# A nanobody against a helical face of a Parvibaculum UrcA family protein

The surface covered by this nanobody was mainly a helical stretch of a UrcA family protein from Parvibaculum, where two phenylalanines lay among charged and polar side chains. All structures were generated by a model, and the effects on binding were predicted from them rather than measured.

Target sequence: MRKTMNILAASAFAAGTALSALPAAAAPTPASELSTGDAEELCSRLDEQFQFTMKFKADLPYADKARALHQSGVEKCEGGNPAEGVSDLRQSLKTMYVEPSTL

Starting nanobody: QVQLVESGGGLVQAGGSLRLSCAASGYTDSVDAYGWFRQAPGKEREGVAAMSADGIYTLYADSVKGRFTISRDKGKNTVYLQMDSLKPEDTATYYCAAAESSGGPGLFPHWGQGTQVTVSS

Computed backbone of the complex, before any changes:
Amino acid sequence: MRKTMNILAASAFAAGTALSALPAAAAPTPASELSTGDAEELCSRLDEQFQFTMKFKADLPYADKARALHQSGVEKCEGGNPAEGVSDLRQSLKTMYVEPSTL
Amino acid sequence: QVQLVESGGGLVQAGGSLRLSCAASGYTDSVDAYGWFRQAPGKEREGVAAMSADGIYTLYADSVKGRFTISRDKGKNTVYLQMDSLKPEDTATYYCAAAESSGGPGLFPHWGQGTQVTVSS
Repeated sequence: MRKTMNILAASAFAAGTALSALPAAAAPTPASELSTGDAEELCSRLDEQFQFTMKFKADLPYADKARALHQSGVEKCEGGNPAEGVSDLRQSLKTMYVEPSTL
Repeated sequence: QVQLVESGGGLVQAGGSLRLSCAASGYTDSVDAYGWFRQAPGKEREGVAAMSADGIYTLYADSVKGRFTISRDKGKNTVYLQMDSLKPEDTATYYCAAAESSGGPGLFPHWGQGTQVTVSS
């Protein structure tokens, strides 16, 4: 197993505060202001983004916190609390230095 | 079985550009993400850019954000890395890799043989 390579490969994918060419974007809709339909769609999209991100960031020091937030978010999304789920899923991605996707 | 073949590497002066290609073939329906990695002599391999197979999600290493762009031509089953504003520290062997939907986190069972990029000052 290439344990050290996987760790280094995952650590190179960071969304930090480094100067980037990204334009200033409008703040995402707060989770408490989402319609139920939009919250449910974001629940699905943010979960997909998390799964993609974990292909590359699974072995980094923050991964356990991100997994716990992700699990909490999915449980809320599936348990009829999609806005609270979106809040946790967004925090999971931010813990990994990834900008959460928007609708 | 998935095969990945990189091309497009070469020698370029600092500030220049290169476009790497990764042609994917074989049983690619199981692939859910592609990535570009690089390894310089004496250094460990590092991730550079990644894209979900449907093209919706991307990631970039901070060191290349704003200079490199990953993209895909679904009709040709090819993944690209556009590298602009190249610096000598970008000198490395660049590898294309693929992850499968059934695989665990951090697993890349499919790798190309690599293409050399050398950036002269």

Residues are numbered sequentially along each chain, not by an antibody scheme. In the starting model, the binder's CDR2 lay against target Arg45, Glu48, Gln49, Phe52 and Phe56, while CDR1 and CDR3 met target Lys55. Each trial was built on, and compared with, the running best.

## CDR2 and its neighbouring loops

Trial 1 placed tryptophan in place of Tyr57 in CDR2, with aspartate for Glu100 and arginine for Gly104 in CDR3. The variant ranked lower. The tyrosine had hydrogen-bonded to target Glu48 and the backbone of target Arg45; in a shifted pose, tryptophan lost both bonds but kept the packing and reached target Ser101. Binder residue 100 lost its backbone hydrogen bond to target Lys55, and the arginine found no steady partner. No one substitution could be blamed.

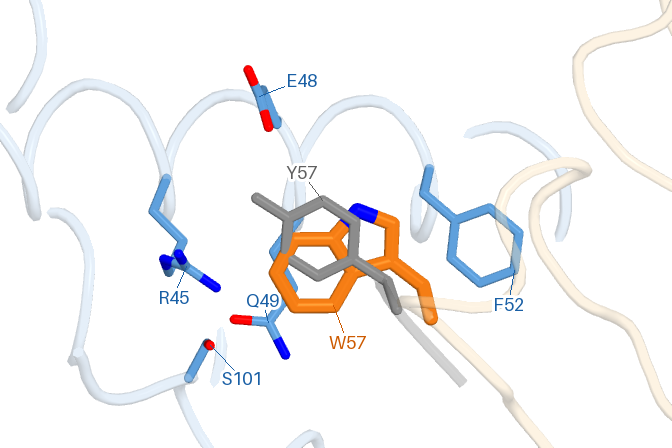
Tryptophan (orange) in place of Tyr57 (gray), with target Arg45, Glu48, Gln49, Phe52 and Ser101 in blue. Only one of the repeated predictions is pictured each time, with dashes for its possible hydrogen bonds; the discussion ignores those that don't recur across predictions.

Trial 2 tested tryptophan in place of Tyr57 alone, and was predicted to be neutral. The pose again shifted, with the indole lying against target Arg45, Glu48, Gln49, Phe52 and Ser101, and binder Leu59 reaching target Thr53. Broader packing may have offset the lost hydrogen bonds.

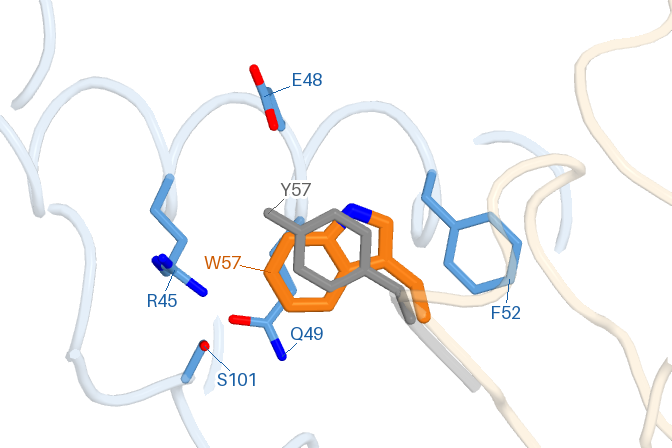
Tryptophan in place of Tyr57, beside target Arg45, Glu48, Gln49, Phe52 and Ser101.

In trial 3, leucine in place of Ala33, serine for Met51 and glutamine for Glu100 were together predicted to be strongly deleterious. No reliable binding arrangement emerged. Ala33 of CDR1 had rested on target Phe52 and Phe56, so leucine may have crowded them, although the other substitutions could have contributed.

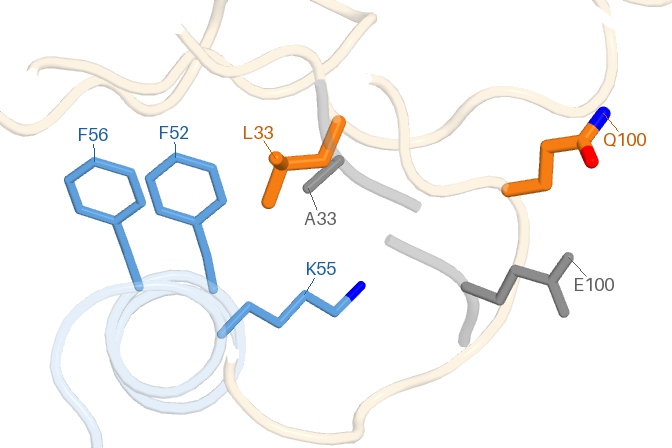
Leucine in place of Ala33 and glutamine for Glu100, with target Phe52, Lys55 and Phe56.

With tryptophan in place of Ser52 in CDR2, trial 4 was expected to reduce affinity. The binder's small serine had sat against target Phe52, and the variant could not be placed with confidence, suggesting too little room for an indole.

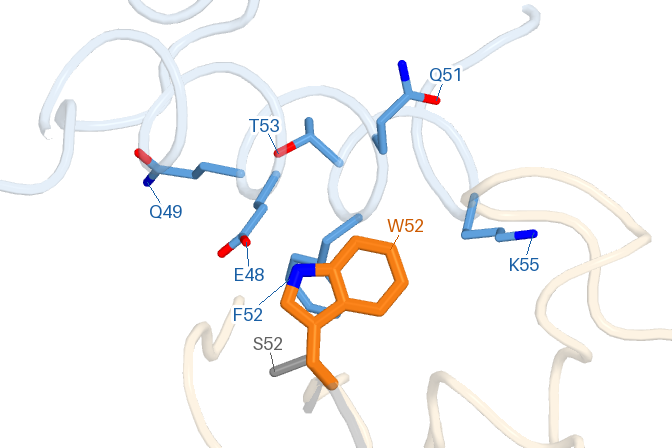
Tryptophan in place of Ser52, overlaid on the earlier pose near target Gln49, Phe52 and Lys55.

Trial 5 combined tryptophan in place of Tyr57, asparagine for Gly103 and arginine for Gly104. The modelled interface improved, and this became the running best. Tryptophan packed as it had alone, while the two new CDR3 residues only grazed target Lys55 and Leu8, respectively. Since tryptophan alone had been neutral, the CDR3 substitutions probably mattered, but their contacts did not show how.

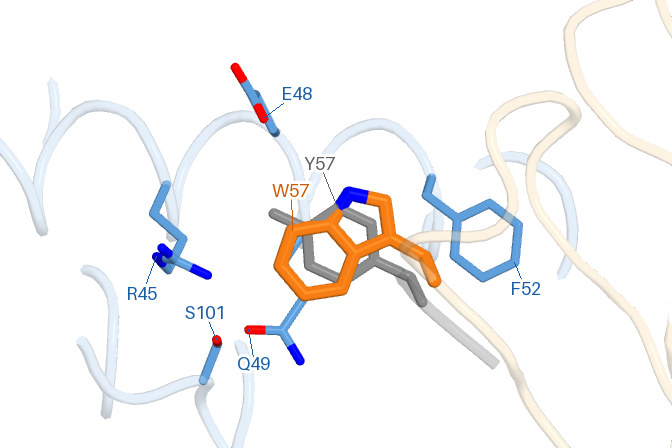
Tryptophan in place of Tyr57, among target Arg45, Glu48, Gln49, Phe52 and Ser101.

Trial 6 introduced leucine in place of Tyr34 in CDR1, with alanine for Ser101 and valine for Pro109 in CDR3. It ranked far lower, and its placement was uncertain. None of these binder residues had more than brushed the target, so the cause may have lain in the nanobody's own loop structure.

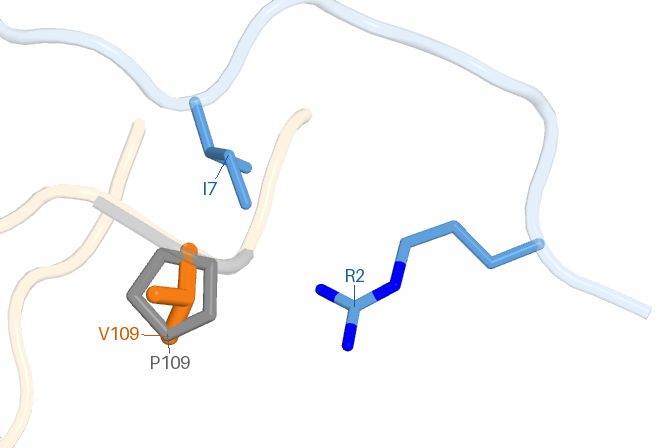
Valine in place of Pro109, overlaid on the earlier pose with target Arg2 and Ile7.

## CDR3 and CDR1 around target Lys55

Glycine in place of Leu107, in trial 7, was predicted to be beneficial and was carried forward. This CDR3 leucine had only skimmed target Ile7, and the glycine lay lightly against target Lys55. As the pose shifted, binder Trp57 gained a hydrogen bond to target Ser101, and binder Ala50 and Ala99 settled on target Phe52 and Lys55, respectively. Some contacts were lost, including that of binder Phe108 with target Phe56. A more flexible loop may have let the binder seat better overall.

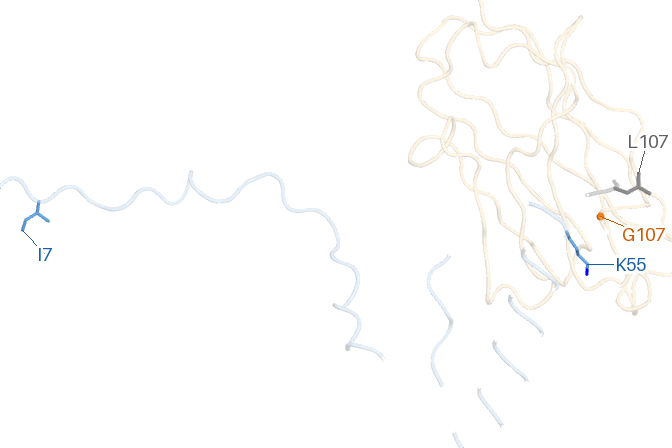
Glycine in place of Leu107, with target Ile7 and Lys55.

Trial 8 put aspartate in place of Phe108, and the modelled interface deteriorated sharply. This CDR3 ring had packed against target Lys55. Despite its complementary charge, aspartate made no lasting contact, and the pose moved. The position appeared to need nonpolar bulk against the lysine's hydrocarbon stem.

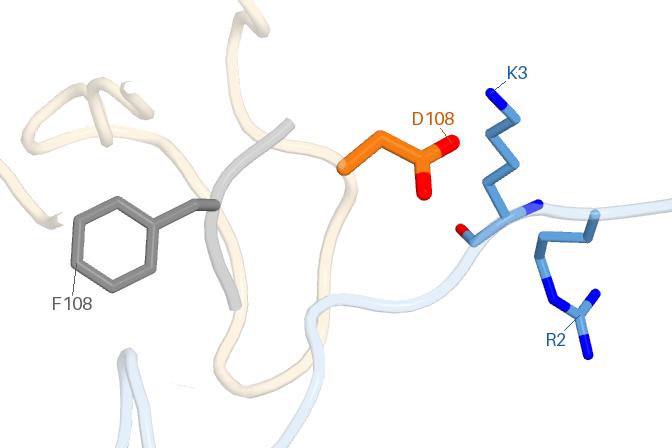
Aspartate in place of Phe108, with the earlier binder overlaid on the new pose and target Arg2 and Lys3 shown.

In trial 9, threonine in place of Asp32 was expected to reduce affinity greatly. The CDR1 aspartate had formed a salt bridge with target Lys55, whereas uncharged threonine had no steady contact. Binder Ala33 also lost its contact with that lysine, consistent with the charge pair having anchored the loop.

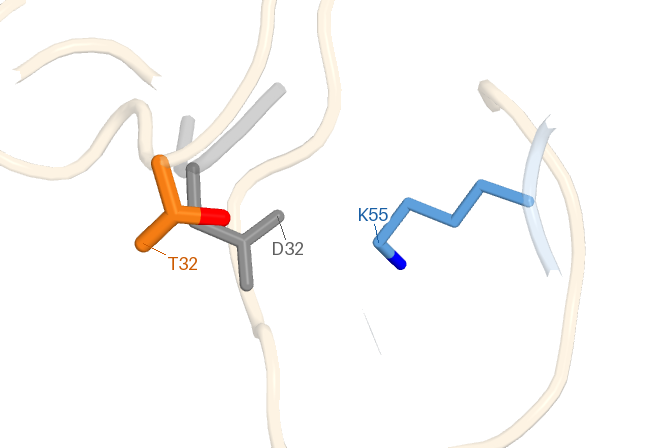
Threonine in place of Asp32, beside target Lys55.

Trial 10 brought together glycine in place of Ala33, leucine for Ala50 and serine for Gly106. The combination was predicted to be highly deleterious, and no dependable complex was obtained. Both binder alanines had contacted target Phe52, and Ala50 also met target Phe56. Removing one methyl group and enlarging the other may have spoiled a close fit, though neither effect was isolated.

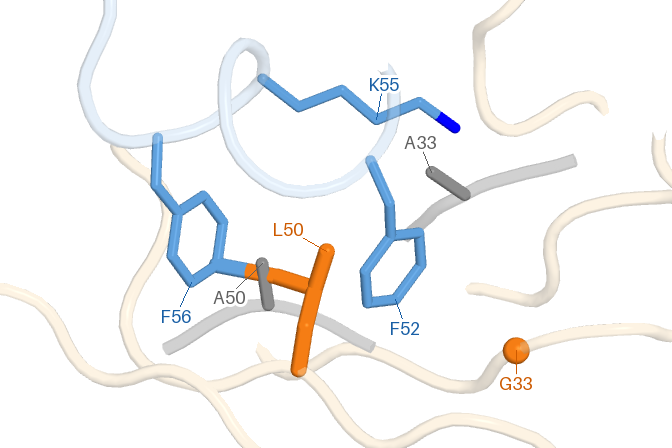
Leucine in place of Ala50 and glycine for Ala33, with target Phe52, Lys55 and Phe56.

With glycine in place of Pro105, trial 11 ranked higher and became the running best. Like the proline, glycine made only glancing contact with the target. However, neighbouring binder Arg104 now formed a salt bridge with target Asp47 and lay against target Gln51, while binder Leu59 reached target Lys57. Removing the proline's backbone constraint plausibly freed CDR3 to position its arginine.

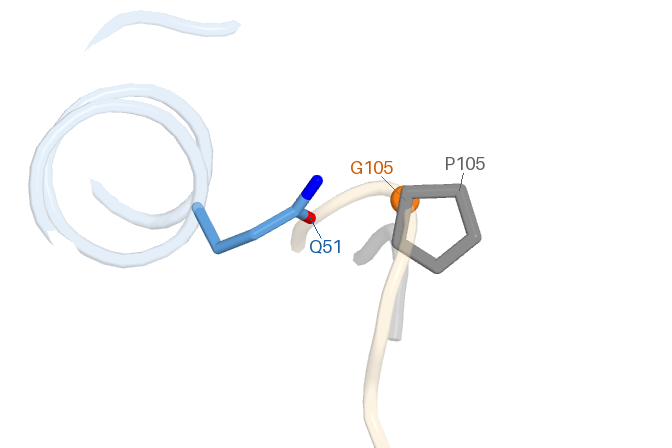
Glycine in place of Pro105, near target Gln51.

Asparagine in place of Phe108, in trial 12, ranked much lower. Like aspartate, it failed to pack on target Lys55, and binder Arg104 lost its salt bridge, though it gained a hydrogen bond to target Gln51. Because asparagine is uncharged, the shared problem was probably a short, polar side chain.

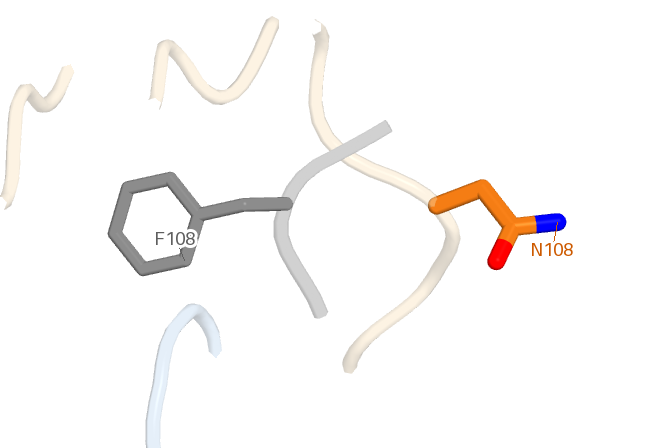
Asparagine in place of Phe108, with the earlier binder overlaid on the new pose and no target residue near enough to draw.

## The CDR2 patch and the flanking loops

Trial 13 placed asparagine in place of Asp54, tyrosine for Trp57 and serine for Asn103. The modelled interface deteriorated markedly. Tyrosine regained its original hydrogen bonds but lacked the one to target Ser101, and the other two new residues made only faint contact. Binder Arg104 left target Asp47 and Gln51, which may have contributed, but the responsible substitution remained unclear.

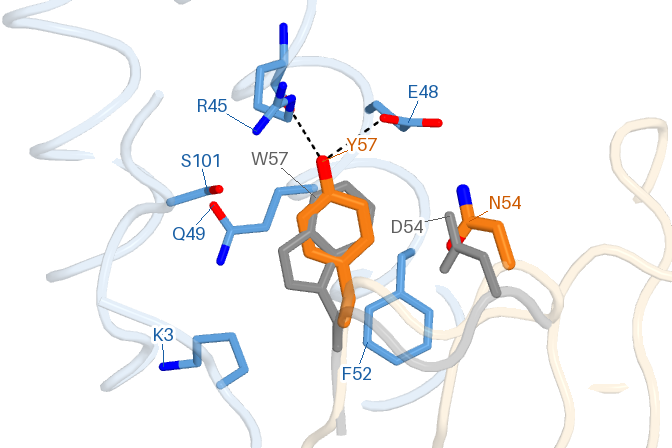
Tyrosine in place of Trp57 and asparagine for Asp54, with target Arg45, Glu48, Gln49, Phe52 and Ser101.

In trial 14, tryptophan in place of Phe108 left predicted affinity about unchanged, and was not kept. It preserved the packing on target Lys55 and added a hydrogen bond to that residue's backbone, while binder Leu59 lost target Lys57. A larger ring was evidently tolerated.

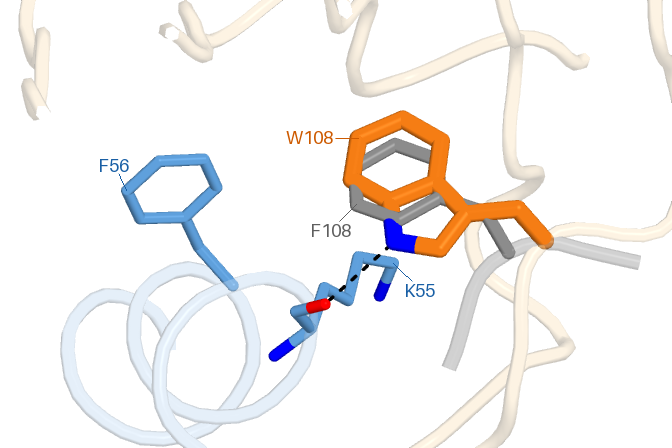
Tryptophan in place of Phe108, with target Lys55 and Phe56.

Trial 15 carried tryptophan in place of Leu59, lysine for Gly106 and leucine for Gly107, and was expected to reduce affinity substantially. The model could not settle on a pose. Leu59 of CDR2 had fitted among target Phe52, Thr53, Phe56 and Lys57, and both glycines had skimmed target Met54 and Lys55. Added bulk at either site could have interfered.

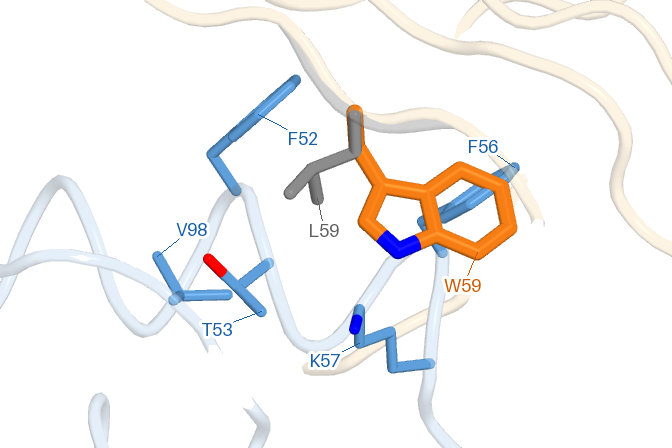
Tryptophan in place of Leu59, overlaid on the earlier pose among target Phe52, Thr53, Phe56 and Lys57.

Phenylalanine in place of Trp57, in trial 16, was predicted to be deleterious. It packed on the same target residues but could not hydrogen-bond to target Ser101, and binder Arg104 lost its salt bridge. Given the earlier parity of tyrosine and tryptophan, this position seemed to prefer a ring bearing a hydrogen-bond donor.

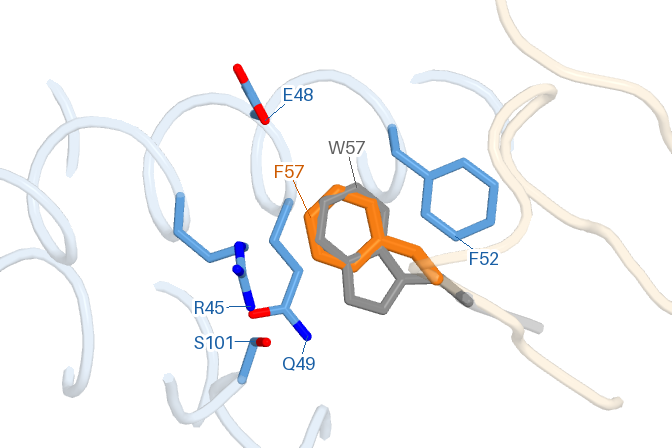
Phenylalanine in place of Trp57, with target Arg45, Glu48, Gln49, Phe52 and Ser101.

Trial 17, with glycine in place of Ser30, ranked level with the running best and was set aside. Neither residue at this CDR1 position made steady contact with the target.

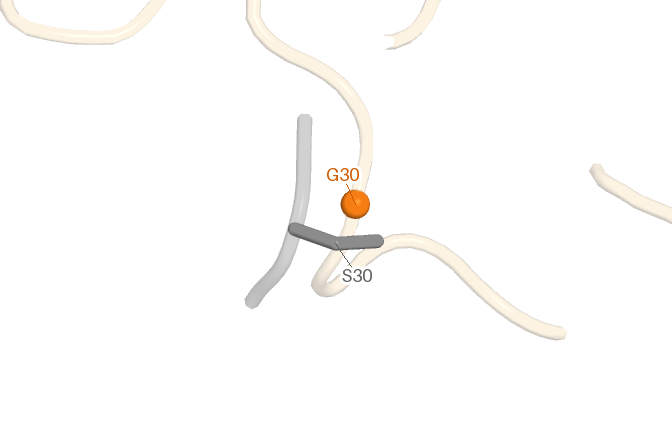
Glycine in place of Ser30, with no target residue near enough to draw.

In trial 18, methionine in place of Phe108 was predicted to be neutral and was not adopted. It still packed on target Lys55, suggesting that nonpolar bulk sufficed without a ring. Binder Trp57 lost its hydrogen bond to target Ser101 while other contacts formed, so that bond appeared not to be indispensable.

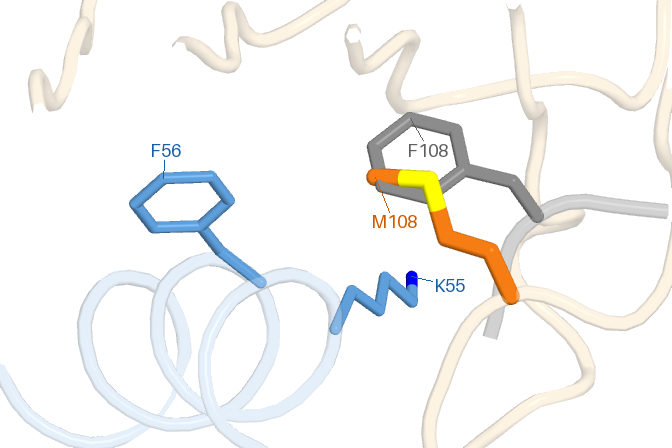
Methionine in place of Phe108, with target Lys55 and Phe56.

Trial 19 combined lysine in place of Leu59, serine for Asn103 and serine for Gly105. It ranked far lower and yielded no trustworthy pose. Lysine would have brought a charge against the target's phenylalanines and close to its Lys57, although the CDR3 substitutions may also have disturbed that loop.

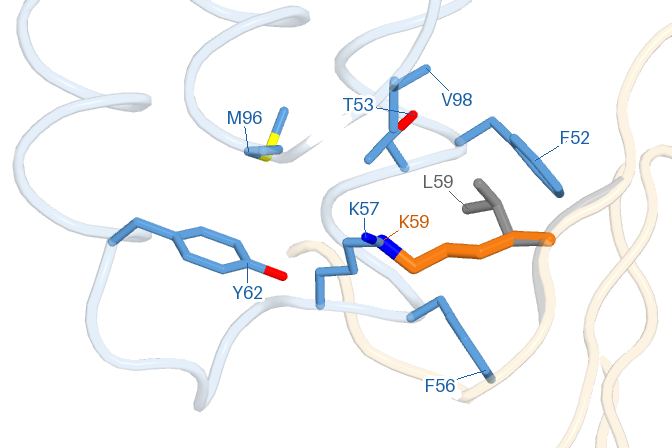
Lysine in place of Leu59, overlaid on the earlier pose near target Phe52, Thr53, Phe56 and Lys57.

## The interface as a whole

The best design was that of trial 11, which ranked far above the start and had a confidently predicted interface. It carried tryptophan in place of Tyr57, asparagine for Gly103, arginine for Gly104, and glycine for both Pro105 and Leu107.

Final nanobody: QVQLVESGGGLVQAGGSLRLSCAASGYTDSVDAYGWFRQAPGKEREGVAAMSADGIWTLYADSVKGRFTISRDKGKNTVYLQMDSLKPEDTATYYCAAAESSNRGGGFPHWGQGTQVTVSS

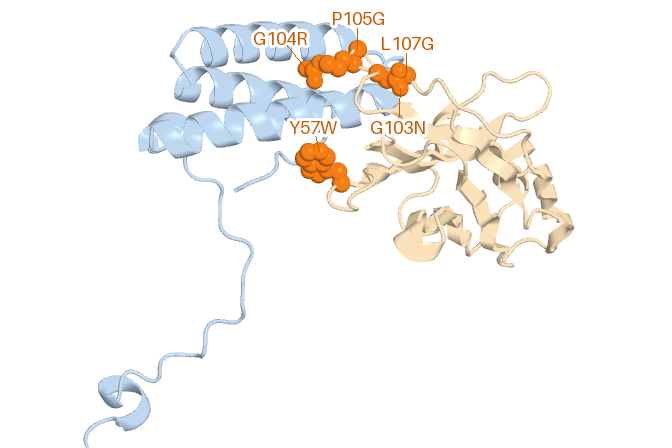
The final complex, with the target pale blue, the binder pale orange and the side chains that differ from the start as orange spheres.

The predictions favored a close fit around target Phe52 and Phe56, supplied by small binder residues at 33, 50 and 52 and leucine at 59. Binder position 57 suited an aromatic side chain able to hydrogen-bond, laid across target Arg45, Glu48, Gln49 and Phe52. Target Lys55 was best met by both an acidic partner at binder 32 and a large nonpolar one at 108, whether phenylalanine, tryptophan or methionine. In CDR3, glycines at 105 and 107 were favored, along with an Arg104 able to reach target Asp47.

The predictions argued against removing the charge at binder 32, short polar residues at 108, phenylalanine at 57 and tryptophan at 52. Extra bulk at 33, 50 or 59, or charge at 59, also looked unfavorable, although those substitutions were tested only in combination.